# Designing an antibody Fv against a DUF2187 domain-containing protein

The target is a DUF2187 domain-containing protein from Bacillales: MTEETEKVSKGKKADVGDTISILSGSEKGKKGRVIVVRDNSVIVELGINPKKDEPIKTVISHKRYKVVK

The starting Fv, with its heavy and light chains each numbered sequentially: VH: EVQLQQSGPELVQPGASVKISCKTSGYTFTYLDIHWVKQSHGKSLEWIGGISTYSGRASYKQSFKDKATLTVDKSSSTAYMELNSLTSEDSAVYYCATLFYYYWGQGTLVTVSA VL: DILLTQSPAILSVSPGERVSFSCRASQSVGNNLHWFQQRINGSPRLLIEYASNSQSGIPSRFSGSGSGTDFTLTINSVESEDIADYYCQQEYSSPPTFGSGTKLEIK

The predicted pose of the binder on its target:
Amino acid sequence: MTEETEKVSKGKKADVGDTISILSGSEKGKKGRVIVVRDNSVIVELGINPKKDEPIKTVISHKRYKVVK
Amino acid sequence: EVQLQQSGPELVQPGASVKISCKTSGYTFTYLDIHWVKQSHGKSLEWIGGISTYSGRASYKQSFKDKATLTVDKSSSTAYMELNSLTSEDSAVYYCATLFYYYWGQGTLVTVSA
Amino acid sequence: DILLTQSPAILSVSPGERVSFSCRASQSVGNNLHWFQQRINGSPRLLIEYASNSQSGIPSRFSGSGSGTDFTLTINSVESEDIADYYCQQEYSSPPTFGSGTKLEIK
């Protein structure tokens, strides 16, 4: 039995430091750590670019992710 | 809230150097790279370079490689740009901005005069 | 370097009019084209990212469209607070480059 507790709400759901799972788009299924929270979106760190040895950062709408344990 | 506060205006002589600061607050400094942009009087914007606040690694537009040096100080959450060997062509407003250009400093006017 | 050509250089319109700003790239930039507003004595402000994605807090009268080489910023009913310079920027290819700008004036 799979339990799902996600609830979509207005505005932001995640806080800085939360881990999220991306629900749509080219990064669907990837997980990331929230580094900045904006009114309509979060900036997320997805991991390290192995060629540049730099964090990969992207912007995800609050409607396109869920917070994970 | 996120803020980028730049150092004040500079009036300098040709051949001198200037170091502009960009102090950030409202987020963890190492999370967003800092880019530097030049705006000559009444004209468009020109990218100078960017610096990873995570690693300190900088990249430059080719025309600025011998003009500008970008550094960061993680302990003070401050990015710096040094411009050397100033000429009148370097007179401009200089901006810092975060990755994705969501947040900008207020600009620093540099005036080079004899 | 990718050249961005903005036209016209100056738009002069009455309040309530619809205006469009053109940006043409010297080669395809996909959708990696962004629009900035700069009011007098102000810093640039990101309005539209990735051709059509409006930023939080931007009035709904602003919209962006286009892909490849031809891009448009539109204000469907100009207000006096929209007096500013408008710039397009590409980040498809390094170095990032900006257009020459279009100045919006209100009669």

Every structure and outcome here is a computed view of the interface, and none is a laboratory measurement.

## The heavy CDR-H2 and CDR-H3 loops

Do heavy arginine 57 to histidine and heavy leucine 99 to arginine leave predicted binding better or worse? The starting design has no reliable placement on the target, so neither old residue has contacts to describe.

Worse, and the starting design remains the current lead. The variant cannot be placed reliably either, so no contacts explain the decline.

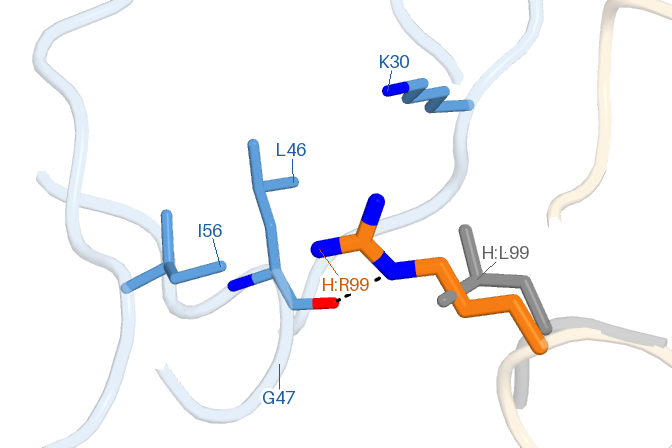
Heavy leucine 99 to arginine, with the old binder laid onto the new pose, shows the old side chain in gray, the new in orange, and target Lys30, Leu46, Gly47 and Ile56 in blue. Here and below, any dashes link polar atoms that lie close in one sampled model; a bond that most other predictions lack is treated as absent in the text.

Is the version with heavy tyrosine 102 to phenylalanine, another position without defined contacts, a better binder?

Yes, it is predicted to be, and it becomes the current lead. The Fv now takes a definite position, with heavy Phe102 against target Arg38, Ile43 and Val59. Only a hydroxyl has gone, which suggests that this largely nonpolar strand surface prefers a ring without a polar tip.

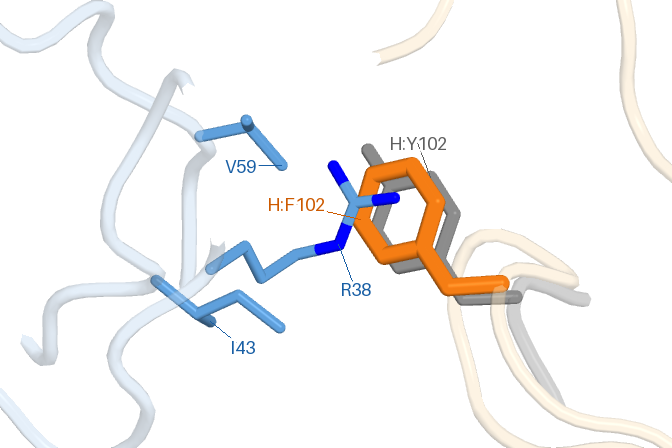
Heavy tyrosine 102 to phenylalanine is shown with target Arg38, Ile43 and Val59.

Does heavy phenylalanine 102 to asparagine, replacing the ring that rests on target Arg38, Ile43 and Val59, strengthen or weaken the complex?

It greatly weakens the modelled complex, and the placement becomes uncertain again. A small polar amide probably cannot cover the hydrophobic patch as the ring does.

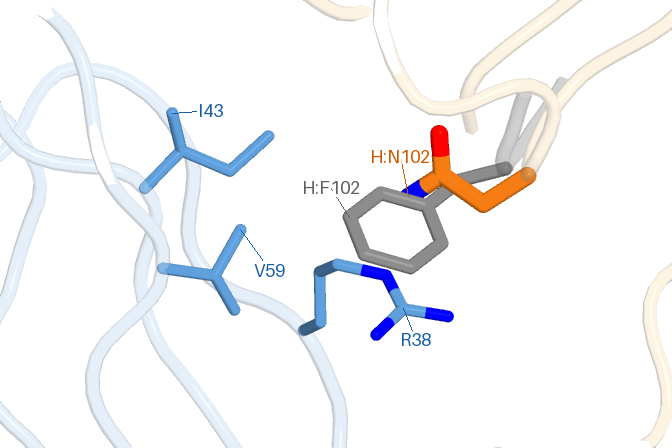
Heavy phenylalanine 102 to asparagine is overlaid on the earlier pose beside target Arg38, Ile43 and Val59.

## Light CDR-L2 and the heavy loops

Does light serine 54 to tyrosine, at a position with no consistent target contact, tend to improve or spoil binding?

It seems to do neither in the prediction, and is not kept. The tyrosine only grazes target Asn40, probably too lightly to matter.

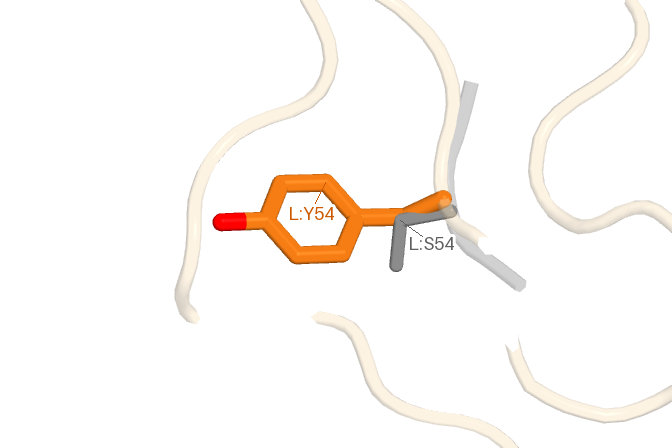
Light serine 54 to tyrosine is shown with no target residue close enough to draw.

Do heavy arginine 57 to lysine, heavy phenylalanine 102 to leucine and light serine 56 to asparagine improve or worsen binding? The arginine hydrogen-bonds to the backbone of target Lys52, and the phenylalanine covers target Arg38, Ile43 and Val59. The serine lies against target Asp39 and Asn40, hydrogen-bonding to the aspartate.

They worsen predicted binding sharply, leaving no dependable pose. Losing the flat ring is a plausible cause, but the three replacements cannot be separated here.

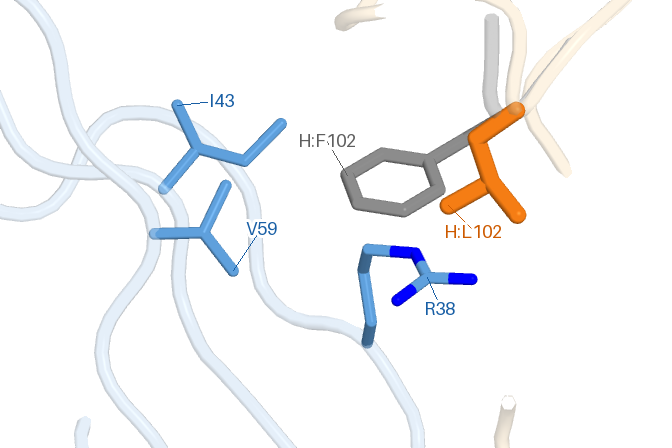
Heavy phenylalanine 102 to leucine is overlaid on the earlier pose beside target Arg38, Ile43 and Val59.

## The heavy CDR-H1 and CDR-H2 loops

Is binding better or worse with heavy leucine 32 to tryptophan and heavy serine 52 to alanine? The leucine sits against target Val36 and Ile43, and the serine hydrogen-bonds to target Glu54.

It is predicted to be far worse, with no trustworthy placement. Tryptophan may crowd the strand surface and alanine has no hydroxyl to offer the glutamate, so either could be responsible.

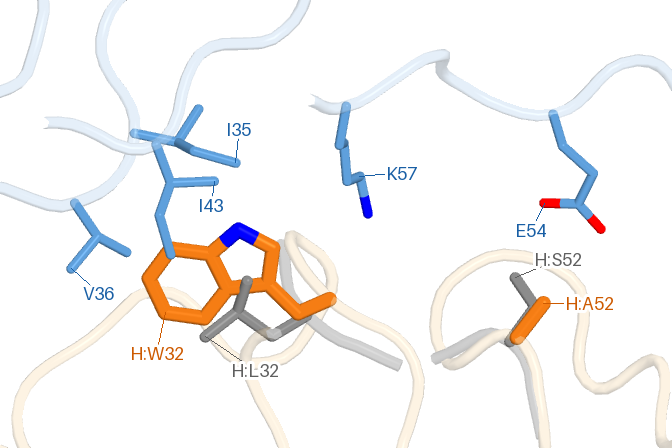
Heavy leucine 32 to tryptophan and serine 52 to alanine are overlaid on the earlier pose with target Ile35, Val36, Ile43, Glu54 and Lys57.

Does heavy aspartate 33 to isoleucine make a better binder? The aspartate only brushes target Lys57.

No, it makes a much poorer predicted binder whose position is uncertain. So light a contact does not explain so large a loss, although attraction between opposite charges may count even without close contact.

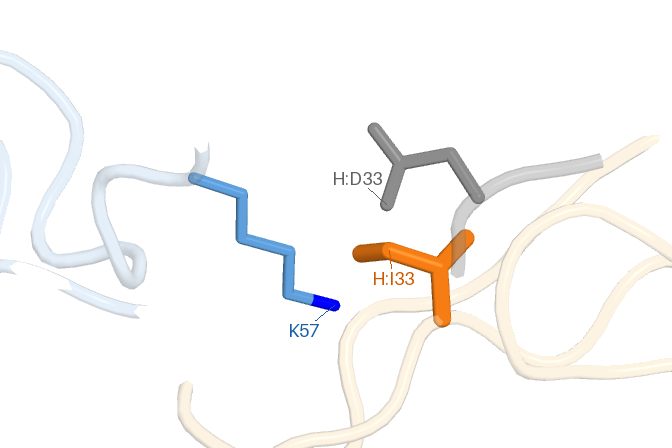
Heavy aspartate 33 to isoleucine is shown with target Lys57.

Does heavy arginine 57 to phenylalanine, replacing the hydrogen-bond donor to the backbone of target Lys52, strengthen or weaken the complex?

It weakens the computed complex severely, and no clear pose remains. This charged target loop probably suits a flexible, positive side chain better than a rigid, nonpolar ring.

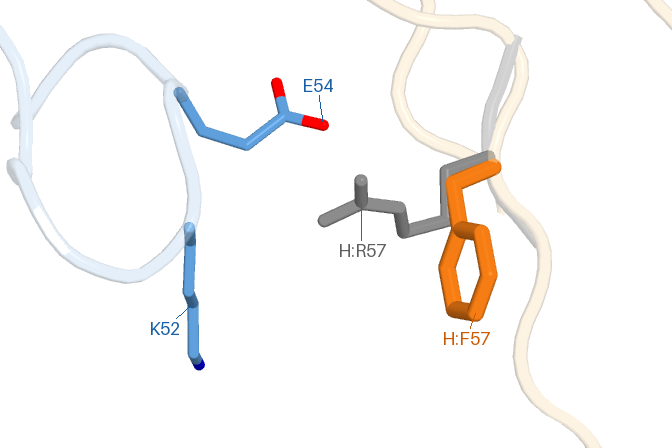
Heavy arginine 57 to phenylalanine is overlaid on the earlier pose beside target Lys52 and Glu54.

Does heavy tyrosine 54 to valine, where the ring lies against target Pro55, tend to improve or spoil binding?

It spoils predicted binding badly, and the Fv loses its settled position. Aromatic rings stack well on proline, and the short, branched valine probably cannot reach as far.

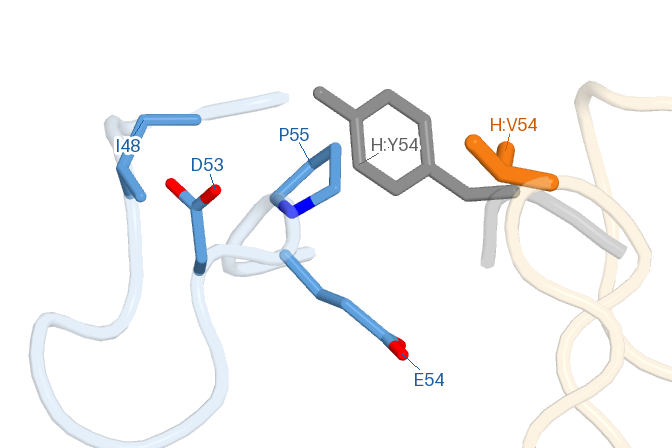
Heavy tyrosine 54 to valine is shown with target Ile48, Asp53, Glu54 and Pro55.

## CDR-H2, CDR-H3 and light CDR-L2

Do heavy arginine 57 to lysine and light serine 54 to tyrosine improve or worsen binding? The arginine bonds to the backbone of target Lys52, while the serine has no regular partner.

Neither, as the pair looks neutral in the prediction, and the current lead stands. The lysine just reaches target Lys52 and Glu54, and the tyrosine makes no lasting contact. Positive charge at heavy position 57 may therefore matter more than that particular hydrogen bond.

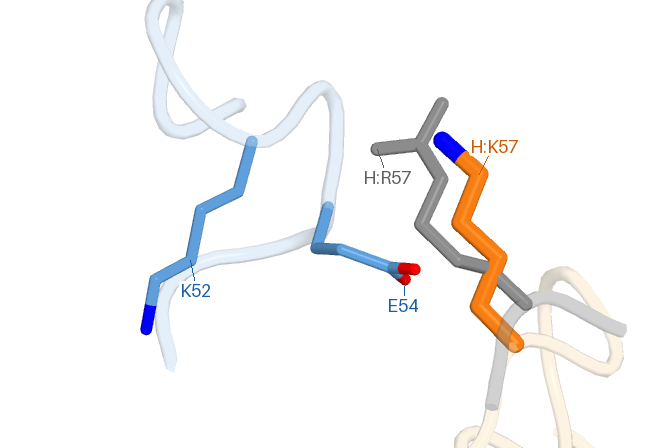
Heavy arginine 57 to lysine is shown with target Lys52 and Glu54.

Do heavy serine 55 to threonine, heavy arginine 57 to asparagine and heavy tyrosine 103 to phenylalanine leave binding better or worse? The serine hydrogen-bonds to target Glu54 and the arginine to the backbone of target Lys52, while the tyrosine skims target Val36 and Arg38.

Far worse, by prediction, and the variant cannot be placed with confidence. Adding a branch and removing a positive charge near target Glu54 may disturb that loop's contacts, but no single replacement can be blamed.

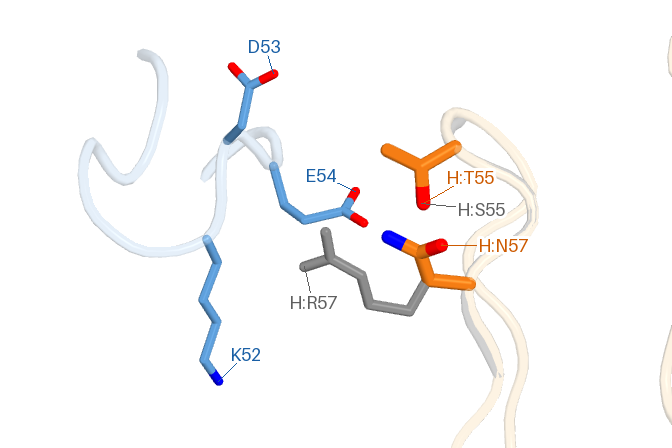
Heavy serine 55 to threonine and arginine 57 to asparagine are overlaid on the earlier pose with target Lys52, Asp53 and Glu54.

Is the version with heavy tyrosine 103 to valine and light serine 54 to tyrosine a better binder? The old tyrosine only skims target Val36 and Arg38, and the serine holds no target contact.

Yes, it is predicted to be far better, and both replacements pass into the current lead. Heavy Val103 has no stable target contact, while light Tyr54 hydrogen-bonds through its backbone to target Asn40. Elsewhere, light Glu49 gains a salt bridge to target Arg38, and light Tyr50 takes over target Val59 from heavy Phe102. Heavy Leu32 leaves target Ile43, and light Gln55 loses its hydrogen bond to target Arg38.

Since the light replacement is neutral alone, the gain seems to need the valine, by itself or in combination. A smaller side chain there may let the two chains settle differently on the target.

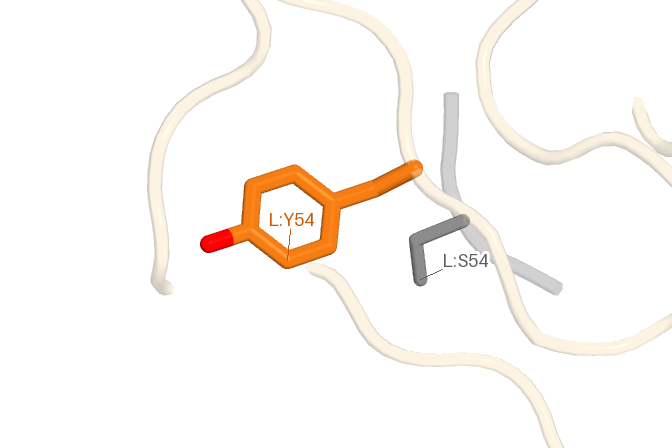
Light serine 54 to tyrosine is shown with no target residue near enough to draw.

Do heavy arginine 57 to lysine, heavy leucine 99 to glycine and light glutamine 55 to alanine strengthen or weaken the complex? The arginine now forms a salt bridge with target Glu54 besides its bond to the backbone of target Lys52. The leucine rests on target Lys57, and the glutamine grazes target Arg38 and Asn40.

They strengthen the modelled complex, and all three are carried forward. Heavy Lys57 keeps the backbone bond without the salt bridge, heavy Gly99 has no persistent contact, and light Ala55 brushes target Asn40. Light Ser56 shifts its hydrogen bond to the backbone of target Asp39. These contacts do not readily explain the gain, and no replacement can take the credit alone.

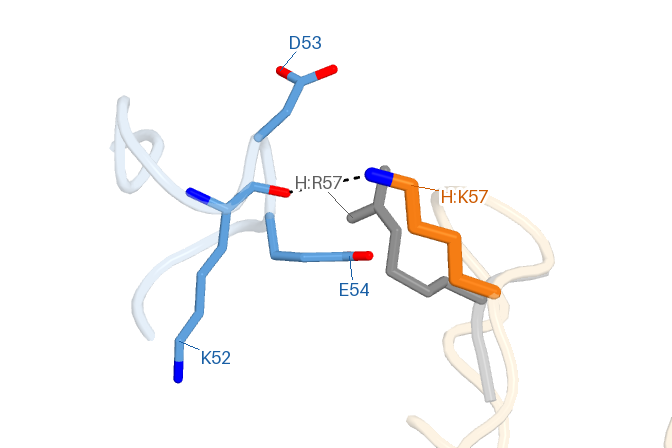
Heavy arginine 57 to lysine is shown with target Lys52, Asp53 and Glu54.

## Around target Arg38, Glu54 and Lys57

Do heavy phenylalanine 100 to tyrosine and light glutamate 49 to proline tend to improve or spoil binding? The ring lies across target Ile43, Lys57, Thr58 and Val59, and the framework glutamate pairs with target Arg38.

They are predicted to spoil it badly, with no convincing pose left. Proline removes the charge and may distort the framework, while the added hydroxyl may be awkward to bury. Either could account for the loss.

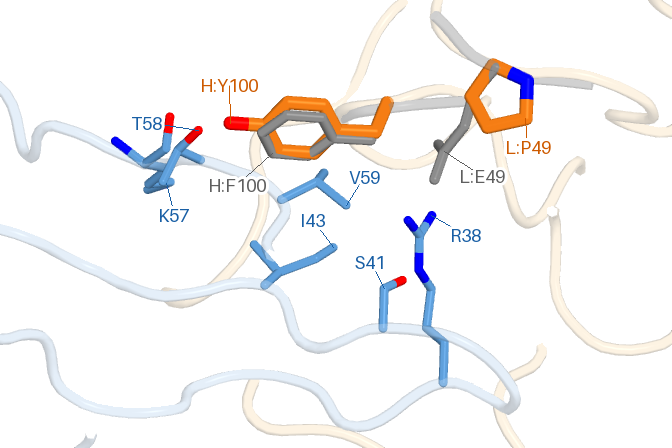
Heavy phenylalanine 100 to tyrosine and light glutamate 49 to proline are overlaid on the earlier pose with target Arg38, Ser41, Ile43, Lys57, Thr58 and Val59.

Do heavy leucine 32 to valine, heavy serine 52 to tyrosine and light tyrosine 54 to asparagine improve or worsen binding? The leucine rests on target Val36, the serine bonds to target Glu54, and the tyrosine's backbone bonds to target Asn40.

They greatly worsen computed binding, and the placement becomes unreliable. A bulky ring may not fit where the serine meets the glutamate, though the other replacements could contribute.

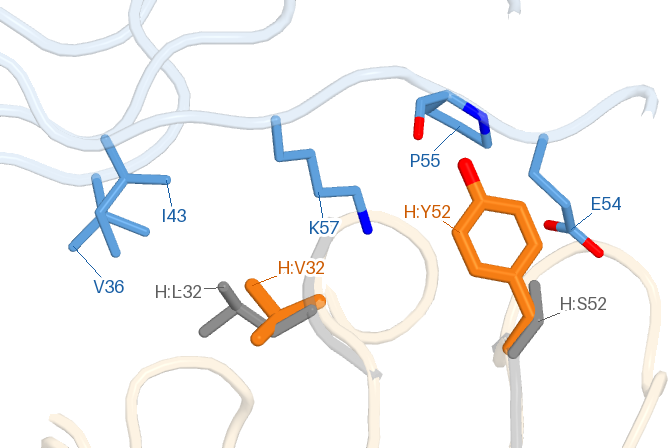
Heavy leucine 32 to valine and serine 52 to tyrosine are overlaid on the earlier pose with target Val36, Ile43, Glu54, Pro55 and Lys57.

Does heavy aspartate 33 to glutamine leave binding better or worse? In the current lead, the aspartate forms a salt bridge with target Lys57.

Predicted binding is far worse. The glutamine finds no consistent partner on the target. With both isoleucine and glutamine faring poorly here, the negative charge is probably what counts.

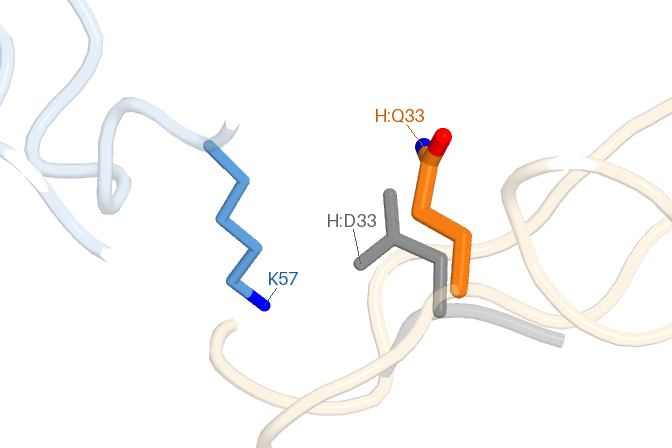
Heavy aspartate 33 to glutamine is shown with target Lys57.

Do heavy threonine 30 to leucine, heavy serine 52 to alanine and heavy serine 55 to glutamate make a better binder? The threonine lightly touches target Lys57, and both serines hydrogen-bond to target Glu54.

No, the variant is expected to bind much more poorly, and it has no clear position. Removing both serine hydroxyls and putting a like charge beside target Glu54 is a likely cause, although the effects are not isolated.

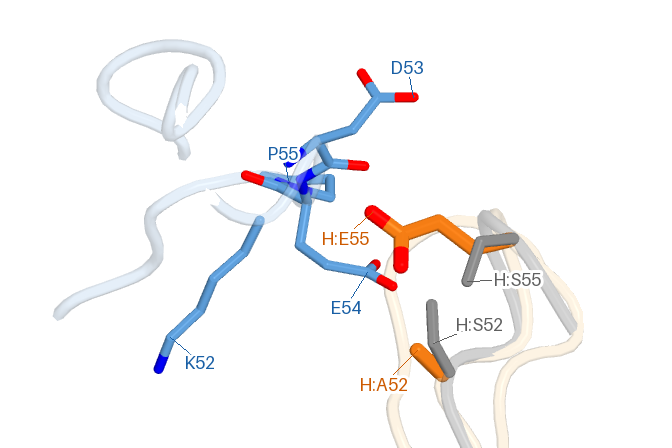
Heavy serine 55 to glutamate and serine 52 to alanine are overlaid on the earlier pose with target Lys52, Asp53, Glu54 and Pro55.

Does heavy phenylalanine 100 to serine, replacing the ring over target Ile43, Lys57, Thr58 and Val59, strengthen or weaken the complex?

It greatly weakens the predicted complex and leaves the pose in doubt. Serine is probably too small and polar to cover this surface.

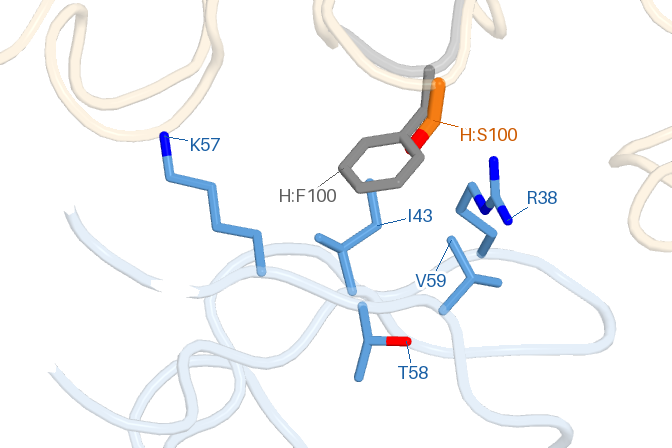
Heavy phenylalanine 100 to serine is shown with target Arg38, Ile43, Lys57, Thr58 and Val59.

## The whole interface

The best design overall carries heavy Lys57, Gly99, Phe102 and Val103 with light Tyr54 and Ala55. It has a confidently modelled interface and is predicted to bind far better than the starting Fv.

Its sequence is: VH: EVQLQQSGPELVQPGASVKISCKTSGYTFTYLDIHWVKQSHGKSLEWIGGISTYSGKASYKQSFKDKATLTVDKSSSTAYMELNSLTSEDSAVYYCATGFYFVWGQGTLVTVSA VL: DILLTQSPAILSVSPGERVSFSCRASQSVGNNLHWFQQRINGSPRLLIEYASNYASGIPSRFSGSGSGTDFTLTINSVESEDIADYYCQQEYSSPPTFGSGTKLEIK

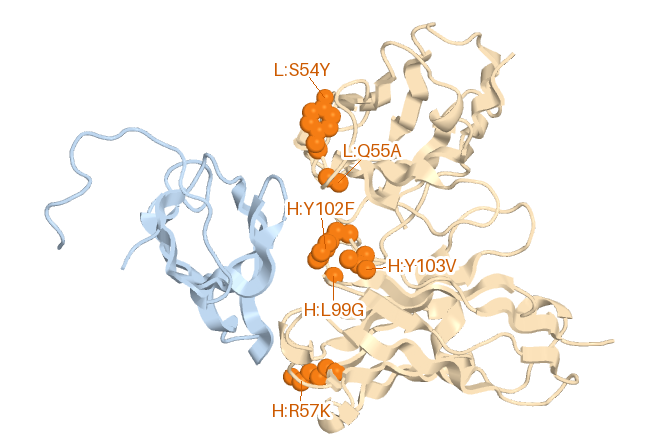
The final complex shows the target in pale blue and the binder in pale orange, with side chains that differ from the start as orange spheres.

On the target's strands, the predictions favor nonpolar rings: heavy Phe100 over target Ile43 and Lys57 to Val59, and heavy Phe102 over target Val36, Arg38 and Ile43. Heavy Tyr31, heavy Leu32 and light Tyr50 extend this packing. Acidic side chains meet the nearby positive charges, with heavy Asp33 paired to target Lys57 and light Glu49 to target Arg38.

Along the target loop from Lys52 to Pro55, they favor an aromatic ring at heavy position 54 and lysine or arginine at heavy position 57. Small hydroxyl side chains at heavy positions 52 and 55 appear to suit target Glu54, while light Tyr54 and Ser56 hold target Asn40 and Asp39, though this support comes from combined replacements. The same caution applies to the apparent preference for smaller residues at heavy positions 99 and 103 and light position 55.

The predictions argue against small polar residues in place of either CDR-H3 phenylalanine, a hydroxyl on the ring at heavy position 102, an uncharged residue at heavy position 33 or 57, and loss of the ring against target Pro55.